# Reading a minibinder interface, one substitution at a time

The target is the PTS system mannose-specific EIIAB component.

Target sequence: MVGLLITGHGHFATGLGSSLKLITGNTENIAYVDFEADHSTDTLTENLNKAFDGLKGCDGVLVLSDLAGGSPFKCAVECKFAREDQAIEVIAGSNLPMLIEGSMMMGAFDSPLDMAESLIPTGKDYIIRFELAAHEDDTEEDGI

Starting binder: GEEEKMARVRDLLAKFAAYKKKFEETIRIKREAFERFLKDGKGKRTKKQVESSKAYMKEIIALRTQKYERVRALVQRKLKKILQ

This is the structural model for those sequences.
Amino acid sequence: MVGLLITGHGHFATGLGSSLKLITGNTENIAYVDFEADHSTDTLTENLNKAFDGLKGCDGVLVLSDLAGGSPFKCAVECKFAREDQAIEVIAGSNLPMLIEGSMMMGAFDSPLDMAESLIPTGKDYIIRFELAAHEDDTEEDGI
Amino acid sequence: GEEEKMARVRDLLAKFAAYKKKFEETIRIKREAFERFLKDGKGKRTKKQVESSKAYMKEIIALRTQKYERVRALVQRKLKKILQ
Repeated sequence: MVGLLITGHGHFATGLGSSLKLITGNTENIAYVDFEADHSTDTLTENLNKAFDGLKGCDGVLVLSDLAGGSPFKCAVECKFAREDQAIEVIAGSNLPMLIEGSMMMGAFDSPLDMAESLIPTGKDYIIRFELAAHEDDTEEDGI
Repeated sequence: GEEEKMARVRDLLAKFAAYKKKFEETIRIKREAFERFLKDGKGKRTKKQVESSKAYMKEIIALRTQKYERVRALVQRKLKKILQ
């Protein structure tokens, strides 16, 4: 079982969580940490550590953050290195399809790295522009 | 030469075989995880939540399959060009 921790600026985390609950009803082994306007990075780190502690029953934790290089991402990475007895992986650029799939697949993984490798393609593949007809894709991303 | 051409064909086919194997394993893992998800949540979800979860998993698989088909078509075009 890999737990999920969603974190980001403002209500990124709880906003995605409200959509997940509406669509799937899932709430177990998922934590949300918002980085709000009046929070310091010390507050953010404290809230992240509380969330990680709440997920210690899982084999590991996958963090879904909003922006690479933002404080939620950086603080989660710092927590990963400080928490040597907990398997943690951190993703940036997260979206709702990643959270939906992750919540449905939590029981299929015991490694947060393996879960991350499964979710990243879903996040990319769900980013689409409306078109009336499919166009031919360039497929360099898988070494072909 | 002919040997260089066939080496390129073998390399491309080996890469596609690895890609296909990874794709098939990805689909298998997603289907198994989803079946476990439905079983573990039996009685805890509304009918609407079950149906929406099924629809989203079906869409995720369809998008991955569409990408796989585009890669297969690309490989076929590359093979044709090499063998001209």

Every structure and binding effect described here is computed rather than measured.

## Design 1: Tyr56Val

Q: Tyr56, on the binder's second helix, rests against target Ile100. Does Tyr56Val impair binding?

A: No, predicted binding improves greatly, and this becomes the running best. Valine still meets Ile100, while binder Glu59 gains a hydrogen bond to target Tyr126 and binder Val71 reaches target Glu141. A smaller side chain probably lets the helix settle more comfortably.

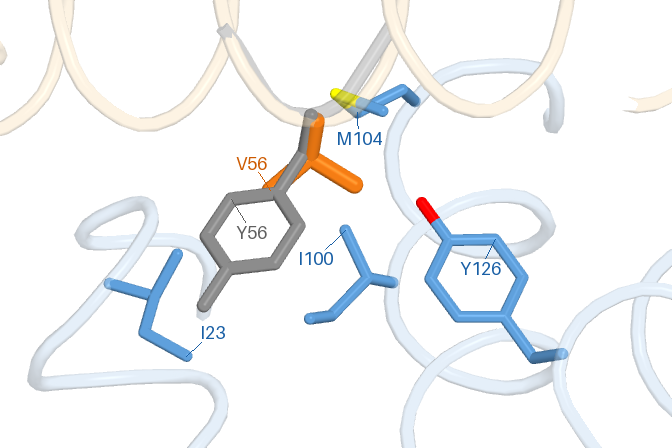
Tyr56Val, with the old side chain gray, the new one orange, and target Ile23, Ile100, Met104 and Tyr126 blue. Throughout, dashed lines are the polar contacts of just the one model drawn; the text follows the consensus of the predictions, so the two can differ.

## Design 2: Leu74Arg

Q: The binder's second-helix Leu74 lies against target Asp138. Judge Leu74Arg: does binding drop?

A: Yes, predicted binding drops sharply, so leucine stays. The variant cannot be placed reliably on the target, leaving no contacts to explain the loss.

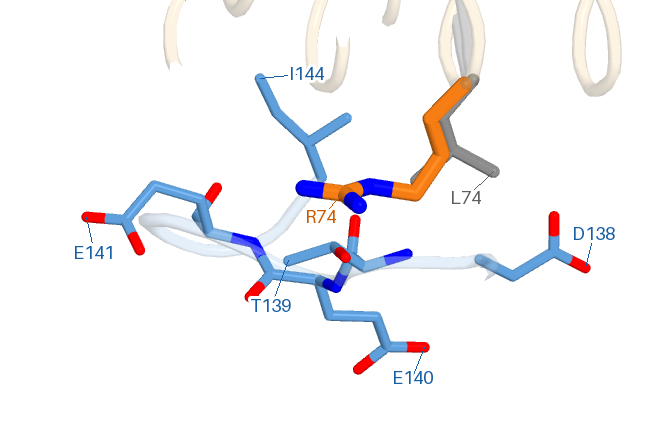
Leu74Arg laid onto the earlier design's pose, near target Asp138, Thr139 and Glu140.

## Design 3: Arg45Gln

Q: Arg45, in the binder's loop, hydrogen-bonds to target Asn26 and the Thr24 backbone. Plainly, does Arg45Gln help or harm?

A: It helps predicted binding and is carried forward. Glutamine keeps only the Thr24 bond; a shorter, uncharged side chain may suit this spot better.

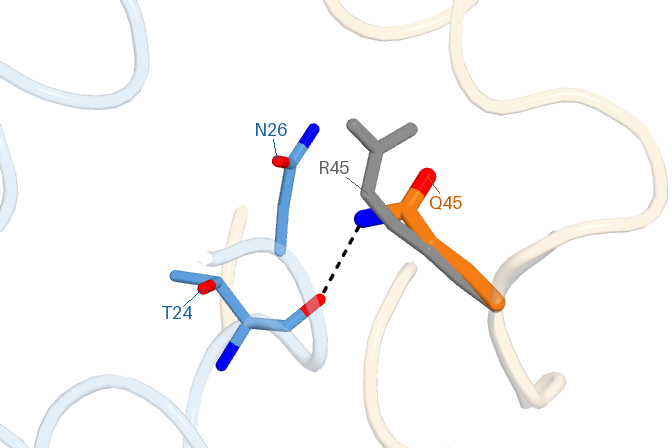
Arg45Gln beside target Thr24 and Asn26.

## Design 4: Gly41Met

Q: Gly41, on the binder's first helix, has no stable target contact. With Gly41Met, is binding tightened or loosened?

A: Tightened, by the look of the prediction, and methionine joins the running best. It lies against target Asn26, perhaps covering surface that glycine cannot reach, although binder Glu59 loses its hydrogen bond to target Tyr126. Replacing flexible glycine may also steady the helix.

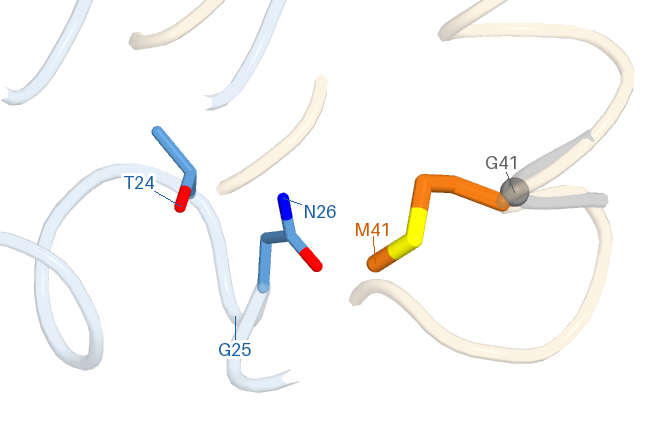
Gly41Met beside target Thr24, Gly25 and Asn26.

## Design 5: Leu74Arg

Q: Binder Leu74 now only grazes target Thr139. Is Leu74Arg likely to gain or lose affinity in this setting?

A: Likely neither; predicted affinity holds, and leucine stays. Arginine meets target Glu140 and hydrogen-bonds to the Thr139 and Ile144 backbones. Binder Lys67 gains a salt bridge to target Asp142, while binder Val75 leaves Ile144. The contrast with design 2 suggests that this substitution's cost depends on the rest of the binder.

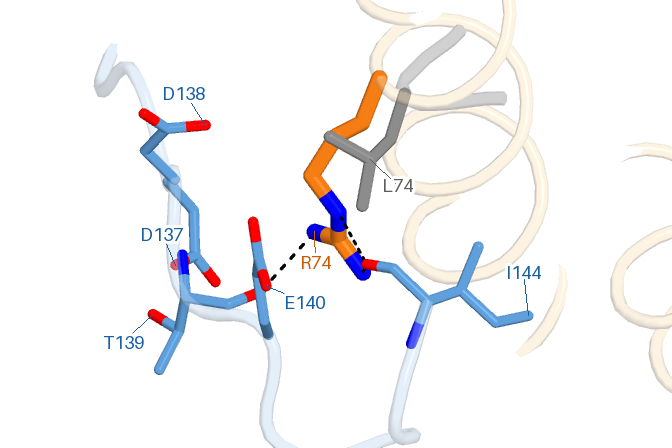
Leu74Arg near target Thr139, Glu140 and Ile144.

## Design 6: Val56Ile

Q: Binder Val56 sits against target Ile100. Is Val56Ile predicted to improve on the running best?

A: No, it is roughly equal, so valine remains. Isoleucine keeps the Ile100 contact, while binder Ser52 slips off target Ile23. The extra carbon seems to fit without adding anything.

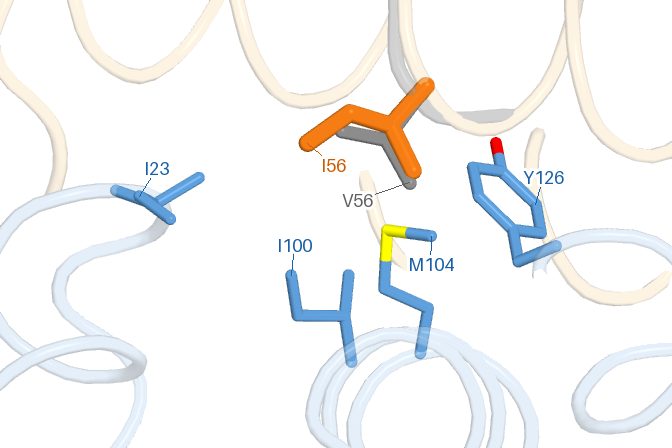
Val56Ile among target Ile23, Ile100 and Met104.

## Design 7: Ile29Met

Q: The binder's first-helix Ile29 brushes target Met105 and Ala108. Does Ile29Met impair binding?

A: No; predicted binding is left intact, and isoleucine stays. Methionine nestles against target Met105 and Phe109, but the added hydrophobic contact brings no clear benefit.

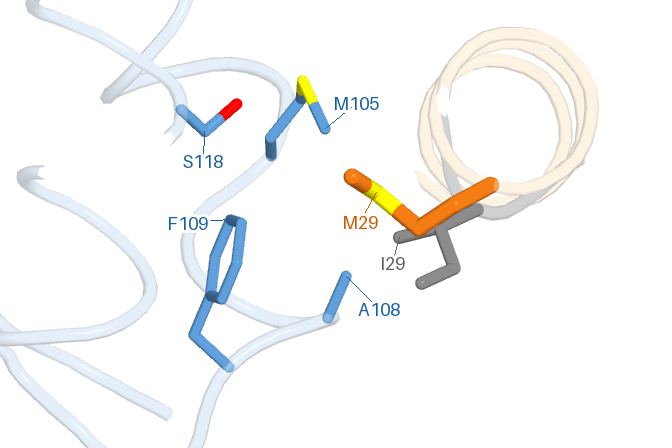
Ile29Met near target Met105, Ala108 and Phe109.

## Design 8: Lys15Gln

Q: The binder's first-helix Lys15 just reaches target Gly143. Judge Lys15Gln: does binding drop?

A: No, predicted binding holds steady; lysine is kept. Glutamine finds no lasting partner, and binder Lys67 loses its salt bridge to target Glu141. Position 15 looks peripheral.

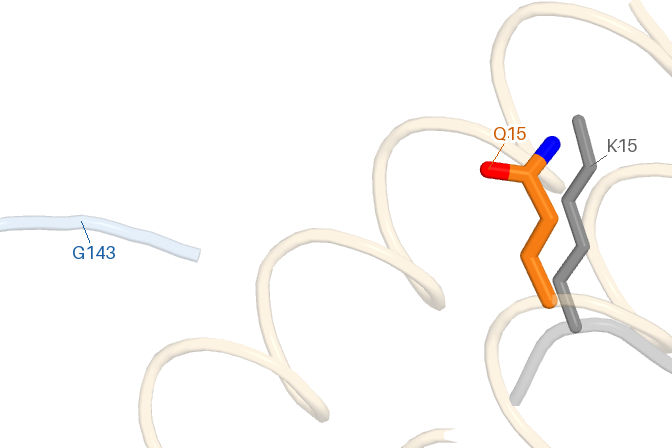
Lys15Gln near target Gly143.

## Design 9: Phe37Lys

Q: The binder's first-helix Phe37 leans on target Asn26 and Met104. Does Phe37Lys help or harm?

A: Neither, really, in the prediction, so phenylalanine stays. Lysine keeps only Met104. Binder Arg36, Met41 and Lys44 lose target Gly107, Asn26 and Glu28, respectively. New packing may compensate: binder Phe34 against target Glu101 and Met105, and binder Leu38 against target Met104.

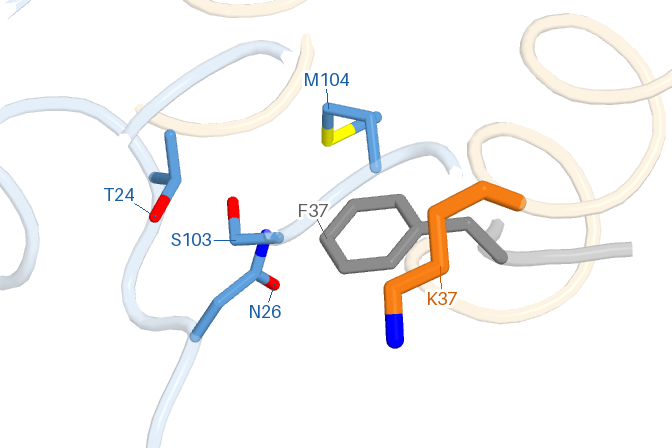
Phe37Lys beside target Asn26 and Met104.

## Design 10: Val71Gln

Q: The binder's second-helix Val71 touches target Glu141. With Val71Gln, is binding tightened or loosened?

A: Seemingly neither, as modelled, and valine remains. Glutamine shifts to target Ile144, which binder Phe16 also reaches, apparently an even trade.

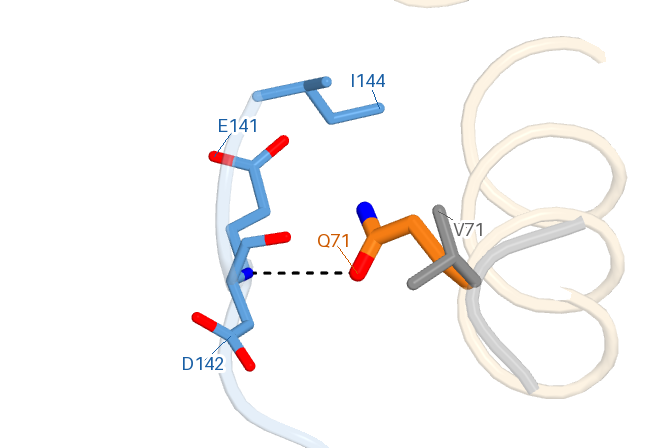
Val71Gln near target Glu141, Asp142 and Ile144.

## Design 11: Tyr19Met

Q: The binder's first-helix Tyr19 rests on target Ile144. Is Tyr19Met likely to gain or lose affinity?

A: Likely neither; computed affinity holds, and tyrosine stays. Methionine makes no consistent contact, and binder Lys67 and Val75 release target Glu141 and Ile144. Binder Glu59 regains its hydrogen bond to target Tyr126, possibly offsetting those losses.

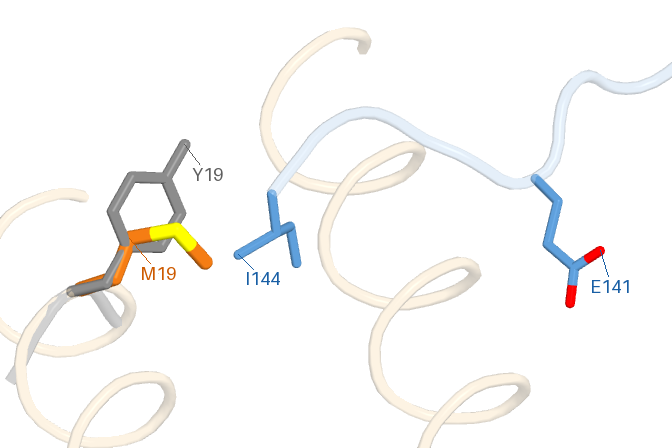
Tyr19Met near target Glu141 and Ile144.

## Design 12: Leu63Lys

Q: The binder's second-helix Leu63 lies across target Asp125 and Tyr126. Is Leu63Lys predicted to be an improvement?

A: No, it is about level, so leucine remains. Lysine touches both residues, its flexible carbon chain probably standing in for leucine's.

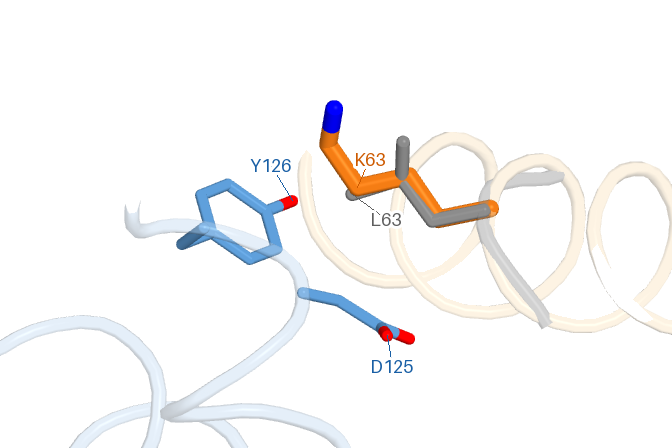
Leu63Lys beside target Asp125 and Tyr126.

## Design 13: Val56Thr

Q: Binder Val56 offers target Ile100 a small nonpolar surface. Does Val56Thr impair binding?

A: No; modelled binding is preserved, and valine stays. Threonine also meets Ile100. It shares valine's branched shape, suggesting that fit matters more here than strict hydrophobicity.

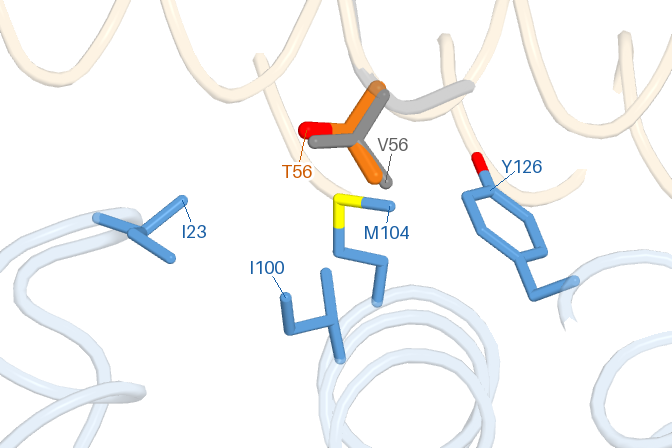
Val56Thr among target Ile23, Ile100 and Met104.

## Design 14: Lys67His

Q: The binder's second-helix Lys67 forms a salt bridge with target Glu141. Judge Lys67His: does binding drop?

A: No, it is predicted to hold steady; lysine is kept. Histidine has no stable partner, while binder Glu59 again hydrogen-bonds to target Tyr126. The salt bridge appears dispensable.

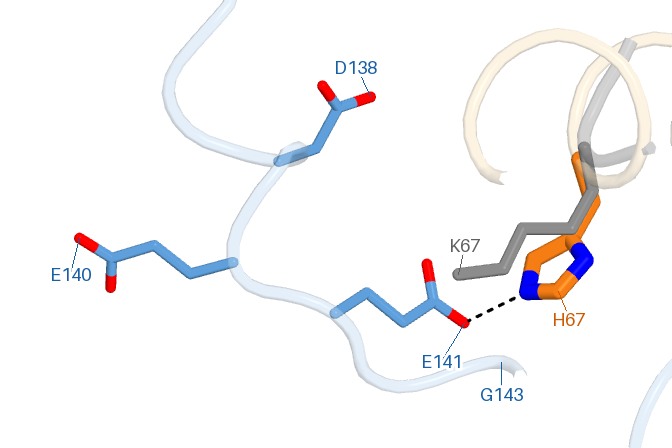
Lys67His near target Asp138, Glu140 and Glu141.

## Design 15: Gln49His

Q: The binder's second-helix Gln49 touches target Ile23 and Thr24 and hydrogen-bonds to the Lys21 backbone. Put plainly, does Gln49His help or harm?

A: Neither, by prediction, so glutamine stays. Histidine settles against target Thr24 and Gly25, perhaps making up for the lost bond.

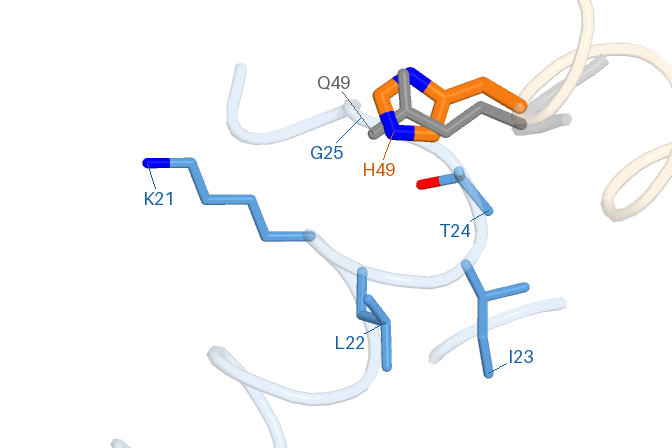
Gln49His beside target Lys21, Ile23, Thr24 and Gly25.

## Design 16: Met41Leu

Q: Binder Met41 covers target Asn26. Does Met41Leu tighten or loosen binding?

A: Seemingly neither, in the model, and methionine remains. Leucine also covers Asn26 and favors helices, so it probably does the same job. Binder Phe37 gains target Ser103, while binder Arg36 loses its bond to target Gly107.

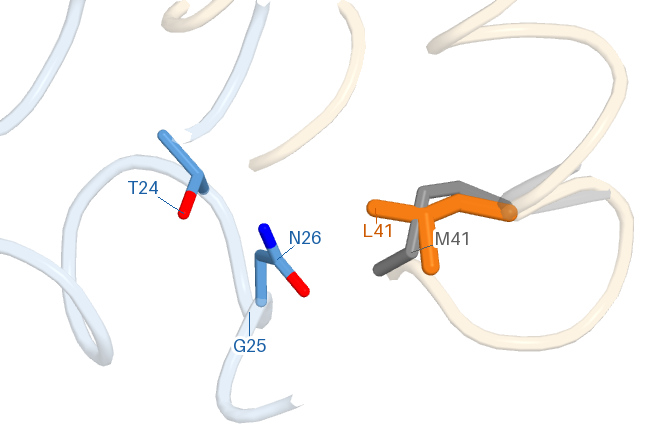
Met41Leu beside target Thr24, Gly25 and Asn26.

## Design 17: Leu63His

Q: Binder Leu63 contacts target Asp125 and Tyr126. Is Leu63His likely to gain or lose affinity?

A: It is predicted to lose affinity, so leucine stays. Histidine keeps Tyr126 but loses Asp125, although the backbone of binder Ile60 gains a hydrogen bond to Tyr126. A rigid ring may span this surface less well than leucine or lysine.

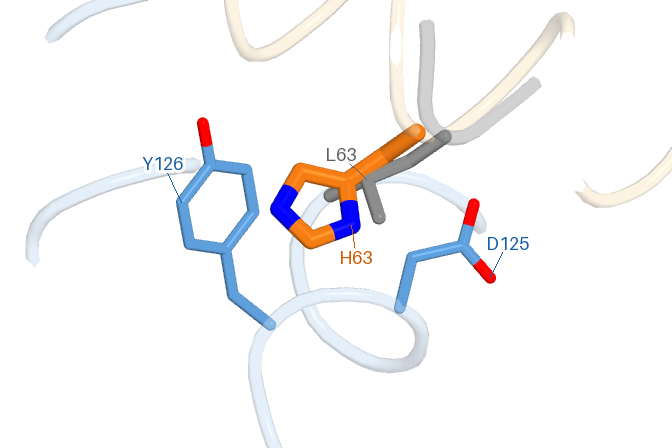
Leu63His beside target Asp125 and Tyr126.

## Design 18: Gln45Met

Q: Gln45, in the binder's loop, hydrogen-bonds to the target's Thr24 backbone. Is Gln45Met predicted to beat the running best?

A: No, the two are roughly equal, and glutamine remains. Methionine simply rests against Thr24, suggesting that an uncharged side chain can serve here without the hydrogen bond.

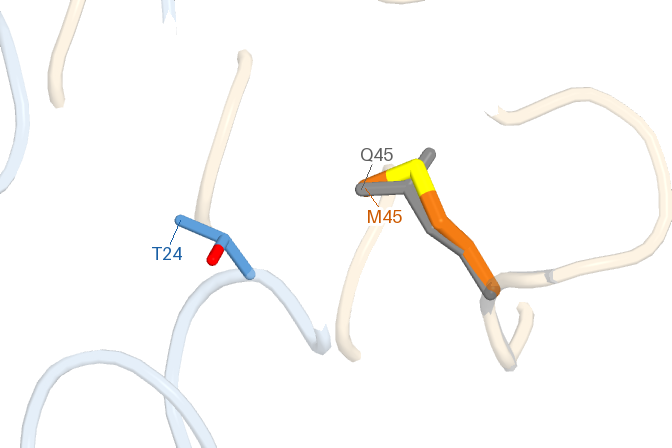
Gln45Met beside target Thr24.

## Design 19: Arg36Tyr

Q: The binder's first-helix Arg36 hydrogen-bonds to the target's Gly107 backbone. Does Arg36Tyr impair binding?

A: No; predicted binding is left intact, and arginine stays. Tyrosine makes no persistent contact, so that bond probably contributes little.

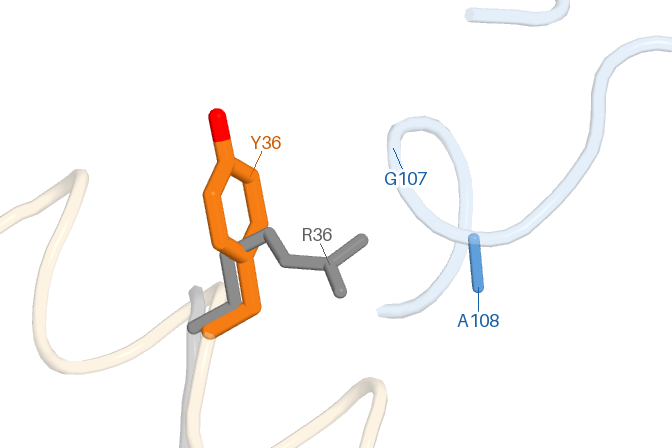
Arg36Tyr near target Gly107 and Ala108.

## What this target wants from a binder

The best design combines Tyr56Val, Arg45Gln and Gly41Met. Its interface is confidently modelled, and its predicted binding is far better than the start's.

Final binder: GEEEKMARVRDLLAKFAAYKKKFEETIRIKREAFERFLKDMKGKQTKKQVESSKAVMKEIIALRTQKYERVRALVQRKLKKILQ

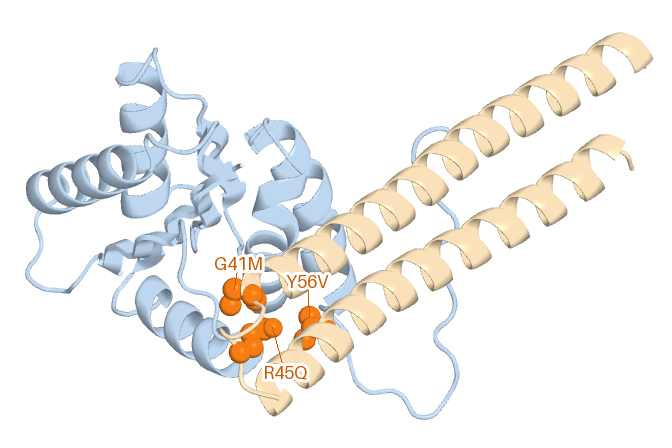
The final complex, with the target pale blue, the binder pale orange and the side chains that differ from the start as orange spheres.

The predictions favor a compact, branched side chain at binder position 56, against target Ile100: valine, isoleucine or threonine. Near target Thr24 and Asn26, they favor uncharged glutamine or methionine at binder position 45, and methionine or leucine at 41. At 63, they favor leucine or lysine spanning target Asp125 and Tyr126.

Binder Ala33, Phe34 and Met57 cover the target's hydrophobic Met104 and Met105, while binder Lys30 and Arg64 pair with target Glu101 and Asp125, though no substitution tests these positions. Individual contacts with the target's tail, around Glu141 and Ile144, appear more negotiable.

In the binder, the predictions argue against bulky tyrosine at 56, arginine at 45, glycine at 41 and histidine at 63. Arginine at 74 is neutral in one setting and very costly in another, so each substitution is best judged within the design that will carry it.